Designing a minibinder for the bacterial ribonuclease P protein

The surface to be covered on the bacterial ribonuclease P protein component spans helices, β-strands and a loop near the N-terminus. It is rich in arginine and lysine, with hydrophobic side chains among them.

Target sequence: MERLQSHRDFVTVLKRRRKAGGKDIVVHYLVPDDHHDDDDRTVHRRLGLAVSKSVGHAVTRNTVKRRFRVLARAHEDLLPAHCDIVLRAKPSAATASFASLDQQIAKAFATVAHKVAEA

Starting 90-residue binder: QDEEFLEVNEWDFDFGGGPDNHIFDRYFQIIMTFMDIFEEDSFTEEERALYDAATYAFLAALESGDPEDYAELESYAEEMLEYIREYQQQ

Structure prediction before any mutation:
């Protein structure tokens, strides 16, 4: 899973207003139009993290970011093959257990894939 | 510590390297703080219109580099700060 590269990438994802949430997290997503049509065999997923100061001090925010990075990578295969993701921490993420965040991220990523597939 | 303190929340972002643009970092912080405080799903029509205009102006300024687009972005950001200020002073 690669990283979003700039403020532009973040705002572009957020502007699409596509999201899936959990108790302590929000997953914003975007499917790039130019990759969707022709190349199902490659994987191109990018991740950006957003953690507000209201989550806590720098040590706490770094812990939340590290957990998010690990868990997003662990559940990456639940996402569409081509997507940009912003994983945003709610303030309550600071006190959520690792197991709870694991379940929330997995569920949110599965929800993203479902919404992208359209029923 | 104080009352009536205006807080523009500082956000930690994790994204790949590239030349940073400090002007856009501040505007992005304002937009993210507005979205978080007023809860995007619960925006009034006025808050929705301001948020949409600000995010559009942000992307337009990034693409064009025109002074008029920067001026427009700054105007919306200042308006957002007034909403944030009013909220935090309740």
């Amino acid at each position: 899973m690669e990283r979003l590269q700039s403020h532009r990438d973040f705002v572009t994802v957020l502007k699409r207003r596509r999201k899936a949430g959990g108790k302590d997290i929000v997953v914003h997503y975007l499917v790039p139009d130019d990759h969707h049509d022709d190349d199902d065999r490659t994987v191109h997923r990018r991740l950006g993290l957003a953690v507000s100061k209201s989550v806590g001090h720098a040590v706490t925010r770094n812990t939340v970011k590290r957990r998010f990075r690990v868990l997003a990578r662990a559940h990456e295969d639940l996402l569409p093959a081509h997507c940009d993701i912003v994983l945003r921490a709610k303030p309550s993420a600071a006190t959520a257990s690792f197991a709870s965040l694991d379940q929330q991220i997995a569920k949110a990523f599965a929800t993203v894939a479902h919404k992208v597939a359209e029923a | 510590q104080d009352e009536e303190f205006l807080e523009v929340n500082e956000w930690d972002f994790d994204f790949g390297g590239g030349p940073d643009n400090h002007i856009f970092d501040r505007y992005f912080q304002i937009i993210m703080t507005f979205m978080d405080i007023f809860e995007e799903d619960s925006f009034t029509e006025e808050e929705r219109a301001l948020y949409d205009a600000a995010t559009y102006a942000f992307l337009a300024a990034l693409e064009s580099g025109d002074p008029e687009d920067y001026a427009e972005l700054e105007s919306y950001a200042e308006e957002m700060l007034e909403y944030i200020r009013e909220y935090q002073q309740q």

All structures and binding outcomes here are computed predictions, with no experimental measurement behind them. Each variant is made from, and compared with, the best design so far, called the reference. The first reference is the starting binder, which has no reliable placement on the target.

Variant 1. Problem: What happens to predicted binding with F15G? Solution: It is roughly unchanged. A binder loop loses an aromatic ring, but neither version docks convincingly, so there are no contacts to compare. The reference stays.

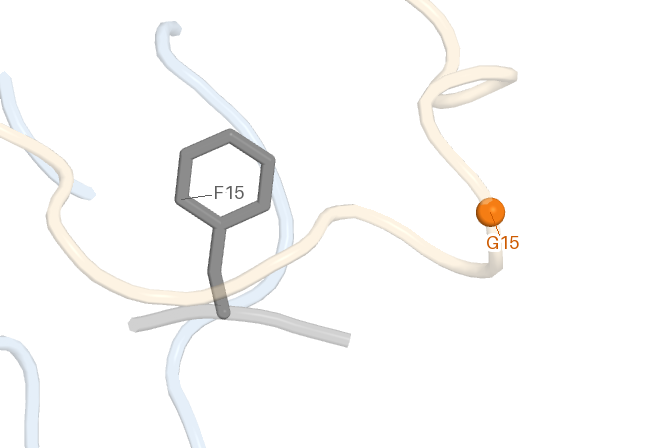
F15G, with the old binder laid onto the new pose, has no target residue close enough to draw; close-ups show old side chains in gray, new ones in orange and target residues in blue. Throughout, dashed lines are the polar contacts of just the one model drawn; the discussion ignores those that don't recur across predictions.

Variant 2. Problem: Should we expect F28W + D36Y + T55E to improve the binder? Solution: No, expect a decline. The binder's first helix gains bulk at two positions and its second gains a negative charge. With the pose still uncertain, contacts cannot explain the result, and all three mutations are dropped.

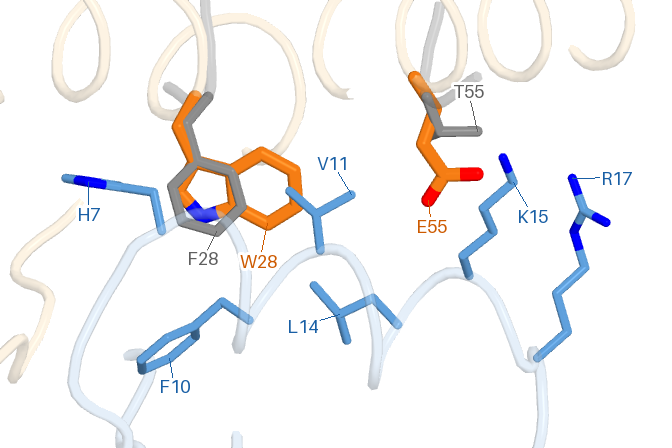
F28W and T55E with target H7, F10, V11, L14, K15 and R17.

Variant 3. Problem: Is the F28Y + T55K version a better binder than the reference? Solution: No, it is predicted to be poorer. It adds a hydroxyl to the first helix and a positive charge to the second, without settling into a trustworthy pose. Lysine may be unwelcome on so basic a target, though this pair alone cannot show that. The reference stands.

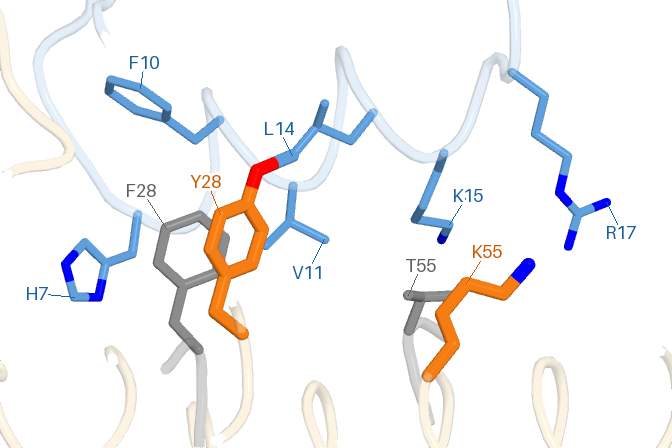
F28Y and T55K with target H7, F10, V11, L14, K15 and R17.

Variant 4. Problem: What does W11S do to binding? Solution: Very little, by prediction. A large aromatic residue in the binder's strand becomes small and polar. Neither design has a dependable interface, so this says little about the tryptophan's role, and W11 stays.

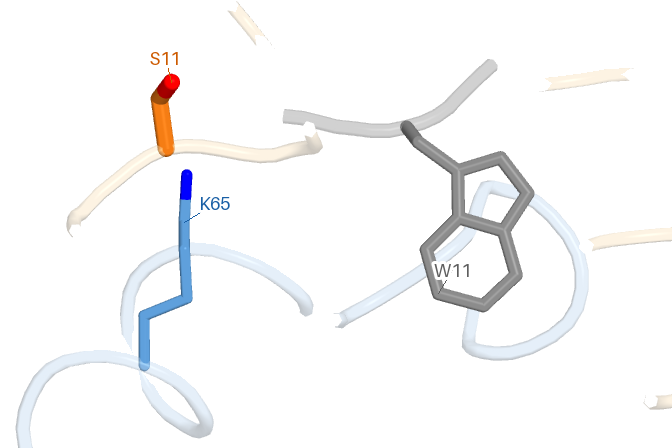
W11S with target K65, the old binder laid onto the new pose.

Variant 5. Problem: If we introduce F15L + M32Q + D52Q, should the binder improve? Solution: No, a decline is expected. The loop loses a ring, the first helix a hydrophobic side chain and the second helix an acid. No credible pose emerges to show which matters, and none is kept.

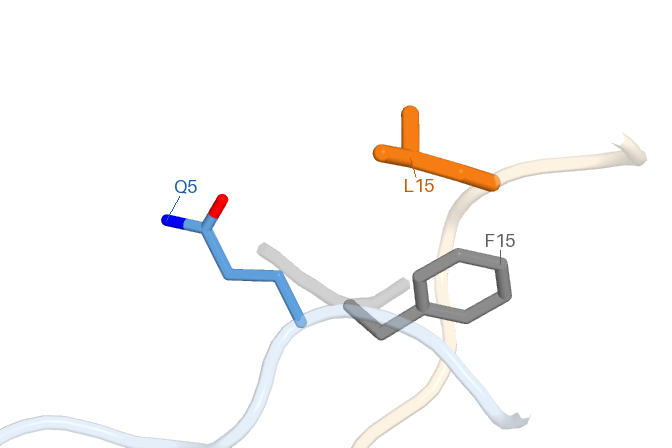
F15L with target Q5, the old binder laid onto the new pose.

Variant 6. Problem: Does F28Y alone make a better binder than the reference? Solution: Yes, it is predicted to be better. The binder now takes a defined pose, in which Y28 on its first helix rests against target H7, F10 and V11 and hydrogen-bonds to the H7 backbone. The added hydroxyl plausibly helps settle this arrangement. Variant 3 differs only by T55K, so that lysine is harmful in this setting. The F28Y design becomes the reference.

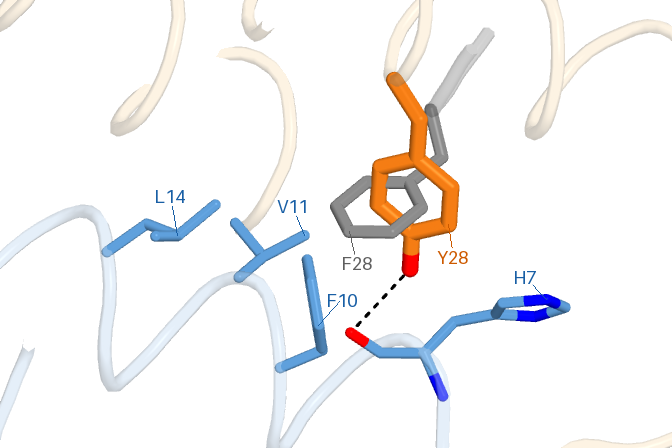
F28Y with target H7, F10, V11 and L14.

Variant 7. Problem: What happens if we go with E10P + Y56E + E63I? Solution: Predicted binding gets much weaker. In the reference, binder E10 holds target K53 through a backbone hydrogen bond and a salt bridge, while Y56 and E63 on the second helix lie against target K15 and R8, respectively. The variant loses its defined pose. Proline may distort the backbone pairing, but any of the three could contribute, and all are discarded.

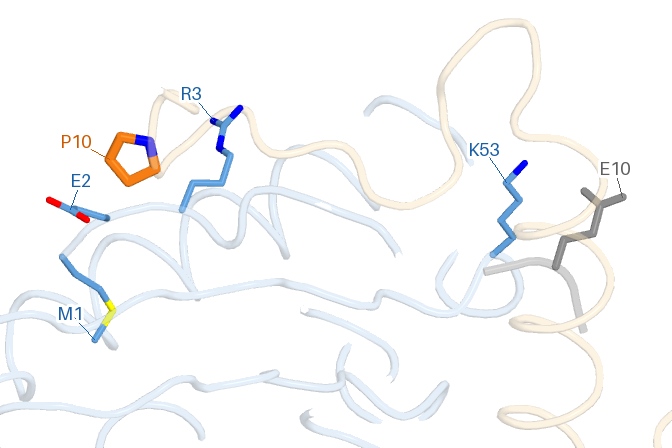
E10P with target M1, E2, R3 and K53, the variant laid onto the earlier design's pose.

Variant 8. Problem: Should we expect an improvement from E10G? Solution: No, expect a steep decline. Changing this one loop residue, the partner of target K53, is enough to make the placement uncertain. Glycine can still form backbone hydrogen bonds, but its flexibility may loosen the segment leading into the binder's strand. The reference is unchanged.

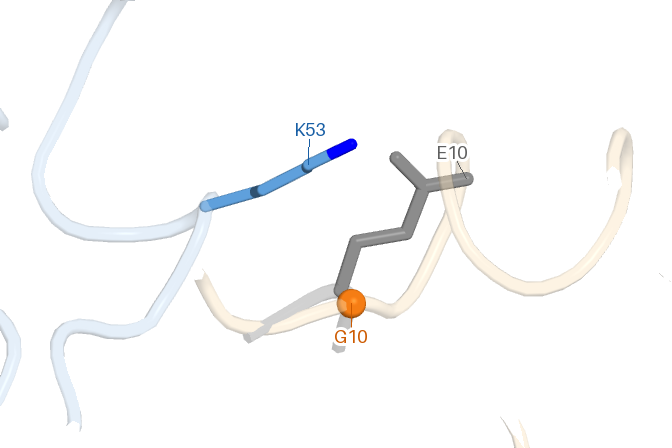
E10G with target K53.

Variant 9. Problem: Is the P19D + L62A version better than the reference? Solution: No, it is predicted to be a far poorer binder. In the reference, loop residue P19 only grazes target H7, whereas L62 on the second helix nestles against target H7, R8 and V11. The variant no longer docks reliably. Lost leucine packing is a reasonable suspect, although it is not tested separately. Neither mutation is kept.

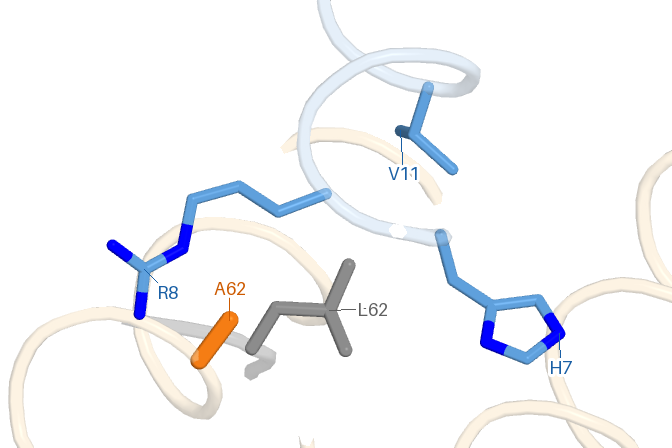
L62A with target H7, R8 and V11.

Variant 10. Problem: How does binding respond to E10Q + Y28L + M35L? Solution: It is predicted to improve greatly. Binder Q10 keeps the backbone hydrogen bond to target K53 without the salt bridge, so the charge there appears dispensable. L28 still lies against target H7 and F10 but gives up the tyrosine's hydrogen bond and its contact with target V11. L35, also on the first helix, only brushes target L14 and H28, where methionine packs more fully. Elsewhere, binder N9 gains a hydrogen bond to target K53, and binder F24 and D25 engage target H7, while contacts from binder E40 and D41 to target K19, and from D52 to target R17, disappear. The gain may reflect this reseating, and no single mutation can be credited. All three enter the reference.

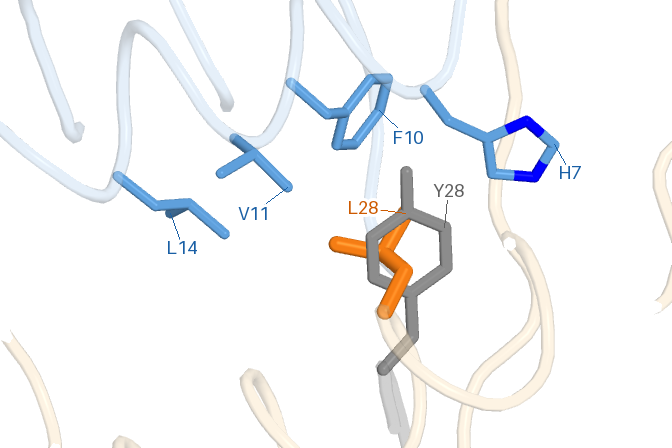
Y28L with target H7, F10, V11 and L14.

Variant 11. Problem: Would we expect D36L + F43V to improve the binder? Solution: No, expect it to get worse. Binder D36, on the first helix, forms a salt bridge with target R88, which leucine scarcely reaches. Loop residue F43 leans on target R17, while the smaller valine finds no lasting contact. A new salt bridge from binder E39 to target R88 apparently fails to compensate, and the reference stays.

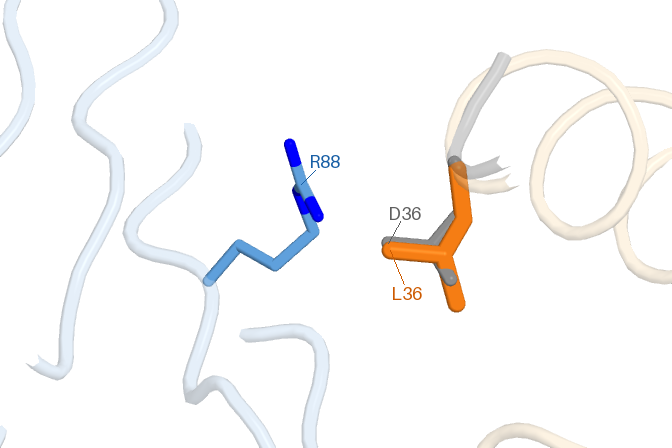
D36L with target R88.

Variant 12. Problem: Is the P19Y + E63D version the better binder? Solution: Yes, in the prediction it is. Neither proline nor tyrosine at loop position 19 holds a steady contact, and either acid at position 63 forms a salt bridge with target R8, so the contacts leave the gain unexplained. Both mutations are carried into the new reference.

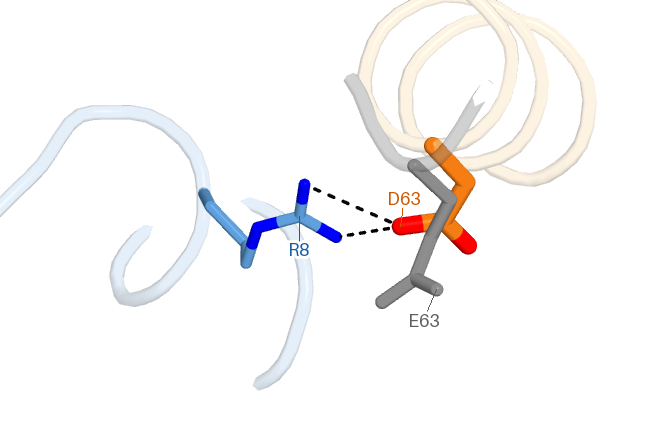
E63D with target R8.

Variant 13. Problem: What happens to binding with D25H? Solution: It is predicted to weaken. Binder D25, on the first helix, both touches and hydrogen-bonds to target H7, while histidine keeps only the packing. Binder D14 also loses its contact with target K65. The small carboxylate seems the better partner for the target histidine, and D25 is retained.

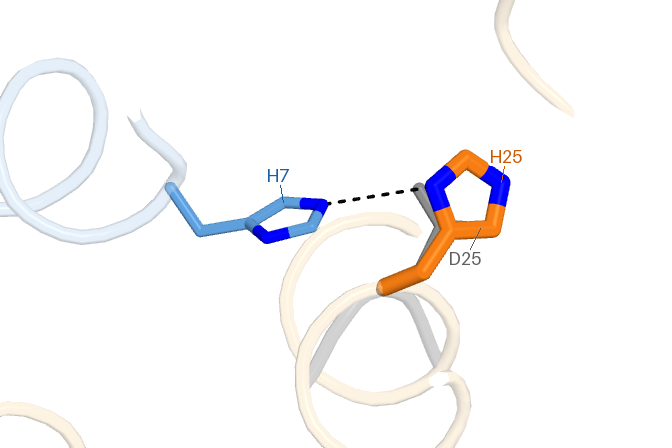
D25H with target H7.

Variant 14. Problem: If we introduce Y19D, should the binder improve? Solution: No, expect no meaningful change. The tyrosine has no persistent target contact, and aspartate merely skims target H7. The gain in variant 12 therefore seems not to require tyrosine, though it could stem from either removing proline or E63D. The reference keeps Y19.

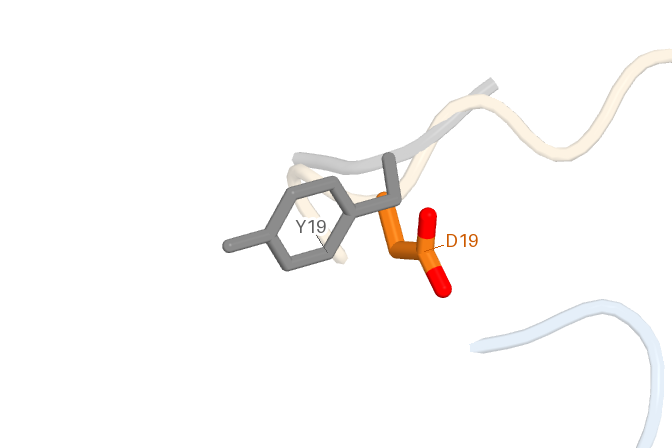
Y19D, with no target residue close enough to draw.

Variant 15. Problem: Does the D14E version bind better than the reference? Solution: No, the two are predicted to be on par. Either acid in the binder's strand forms salt bridges with target R3 and R69, pairs with the backbone of target L49, and touches target L49 and K65. The longer glutamate adds packing against R69 without evident benefit, so D14 stays.

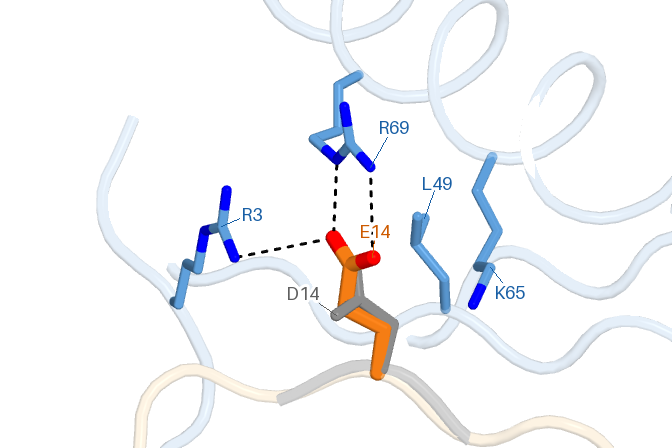
D14E with target R3, L49, K65 and R69.

Variant 16. Problem: What happens if we go with D14E + F15G? Solution: Modelled binding gets weaker. Binder F15 lies along target L4, Q5, S6, H7 and F10, whereas glycine makes only glancing contact with target R3, L4 and F10. Binder E14 also lacks the salt bridge to R3 here. Since D14E alone is neutral, losing the ring is the likely cause. F15G presumably costs nothing in variant 1 because there is no settled interface to disrupt. The pair is dropped.

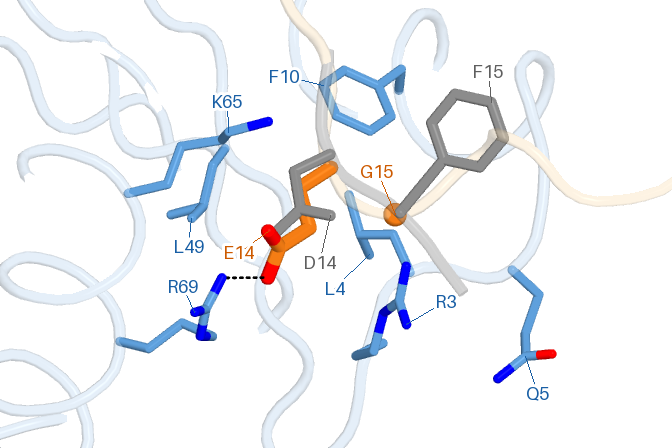
D14E and F15G with target R3, L4, Q5, F10, L49, K65 and R69.

The best design overall is variant 12, which differs from the start by E10Q + P19Y + F28L + M35L + E63D. It is predicted to bind far better than the starting design, with a confidently modelled interface.

Final sequence: QDEEFLEVNQWDFDFGGGYDNHIFDRYLQIIMTFLDIFEEDSFTEEERALYDAATYAFLAALDSGDPEDYAELESYAEEMLEYIREYQQQ

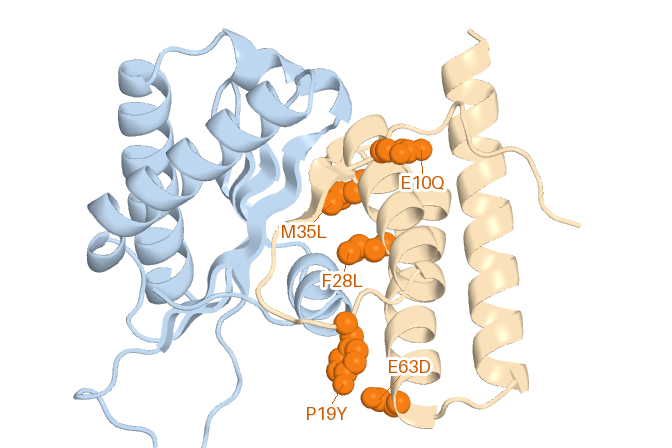
The whole final complex, with the target in pale blue, the binder in pale orange and side chains that differ from the start as orange spheres.

The predictions favor a binder that pairs its backbone with the target's and meets the basic side chains with well-placed acids. Binder Q10, D12 and D14 pair with target K53, V51 and L49, and binder G16 and G17 with target L4 and Q5. Salt bridges run from binder D12 to target R61 and K65, D14 to R3 and R69, D36 to R88, D52 to R17, and D63 to R8. Either acid serves at binder position 14, and neutral glutamine is accepted at 10.

Around target H7, F10 and V11, the predictions favor hydrophobic cover: an aromatic ring at binder position 15 and, in the best design, L28 and F58, with L62 against neighboring target R8 and D25 hydrogen-bonding to H7. They disfavor glycine at binder position 10 or, once the interface forms, at 15, as well as histidine at 25 and lysine at 55, where threonine sits against target V11 and K15. Shrinking binder L62 or F43 and removing the charge at 36 also look risky, although that evidence comes only from combined mutations.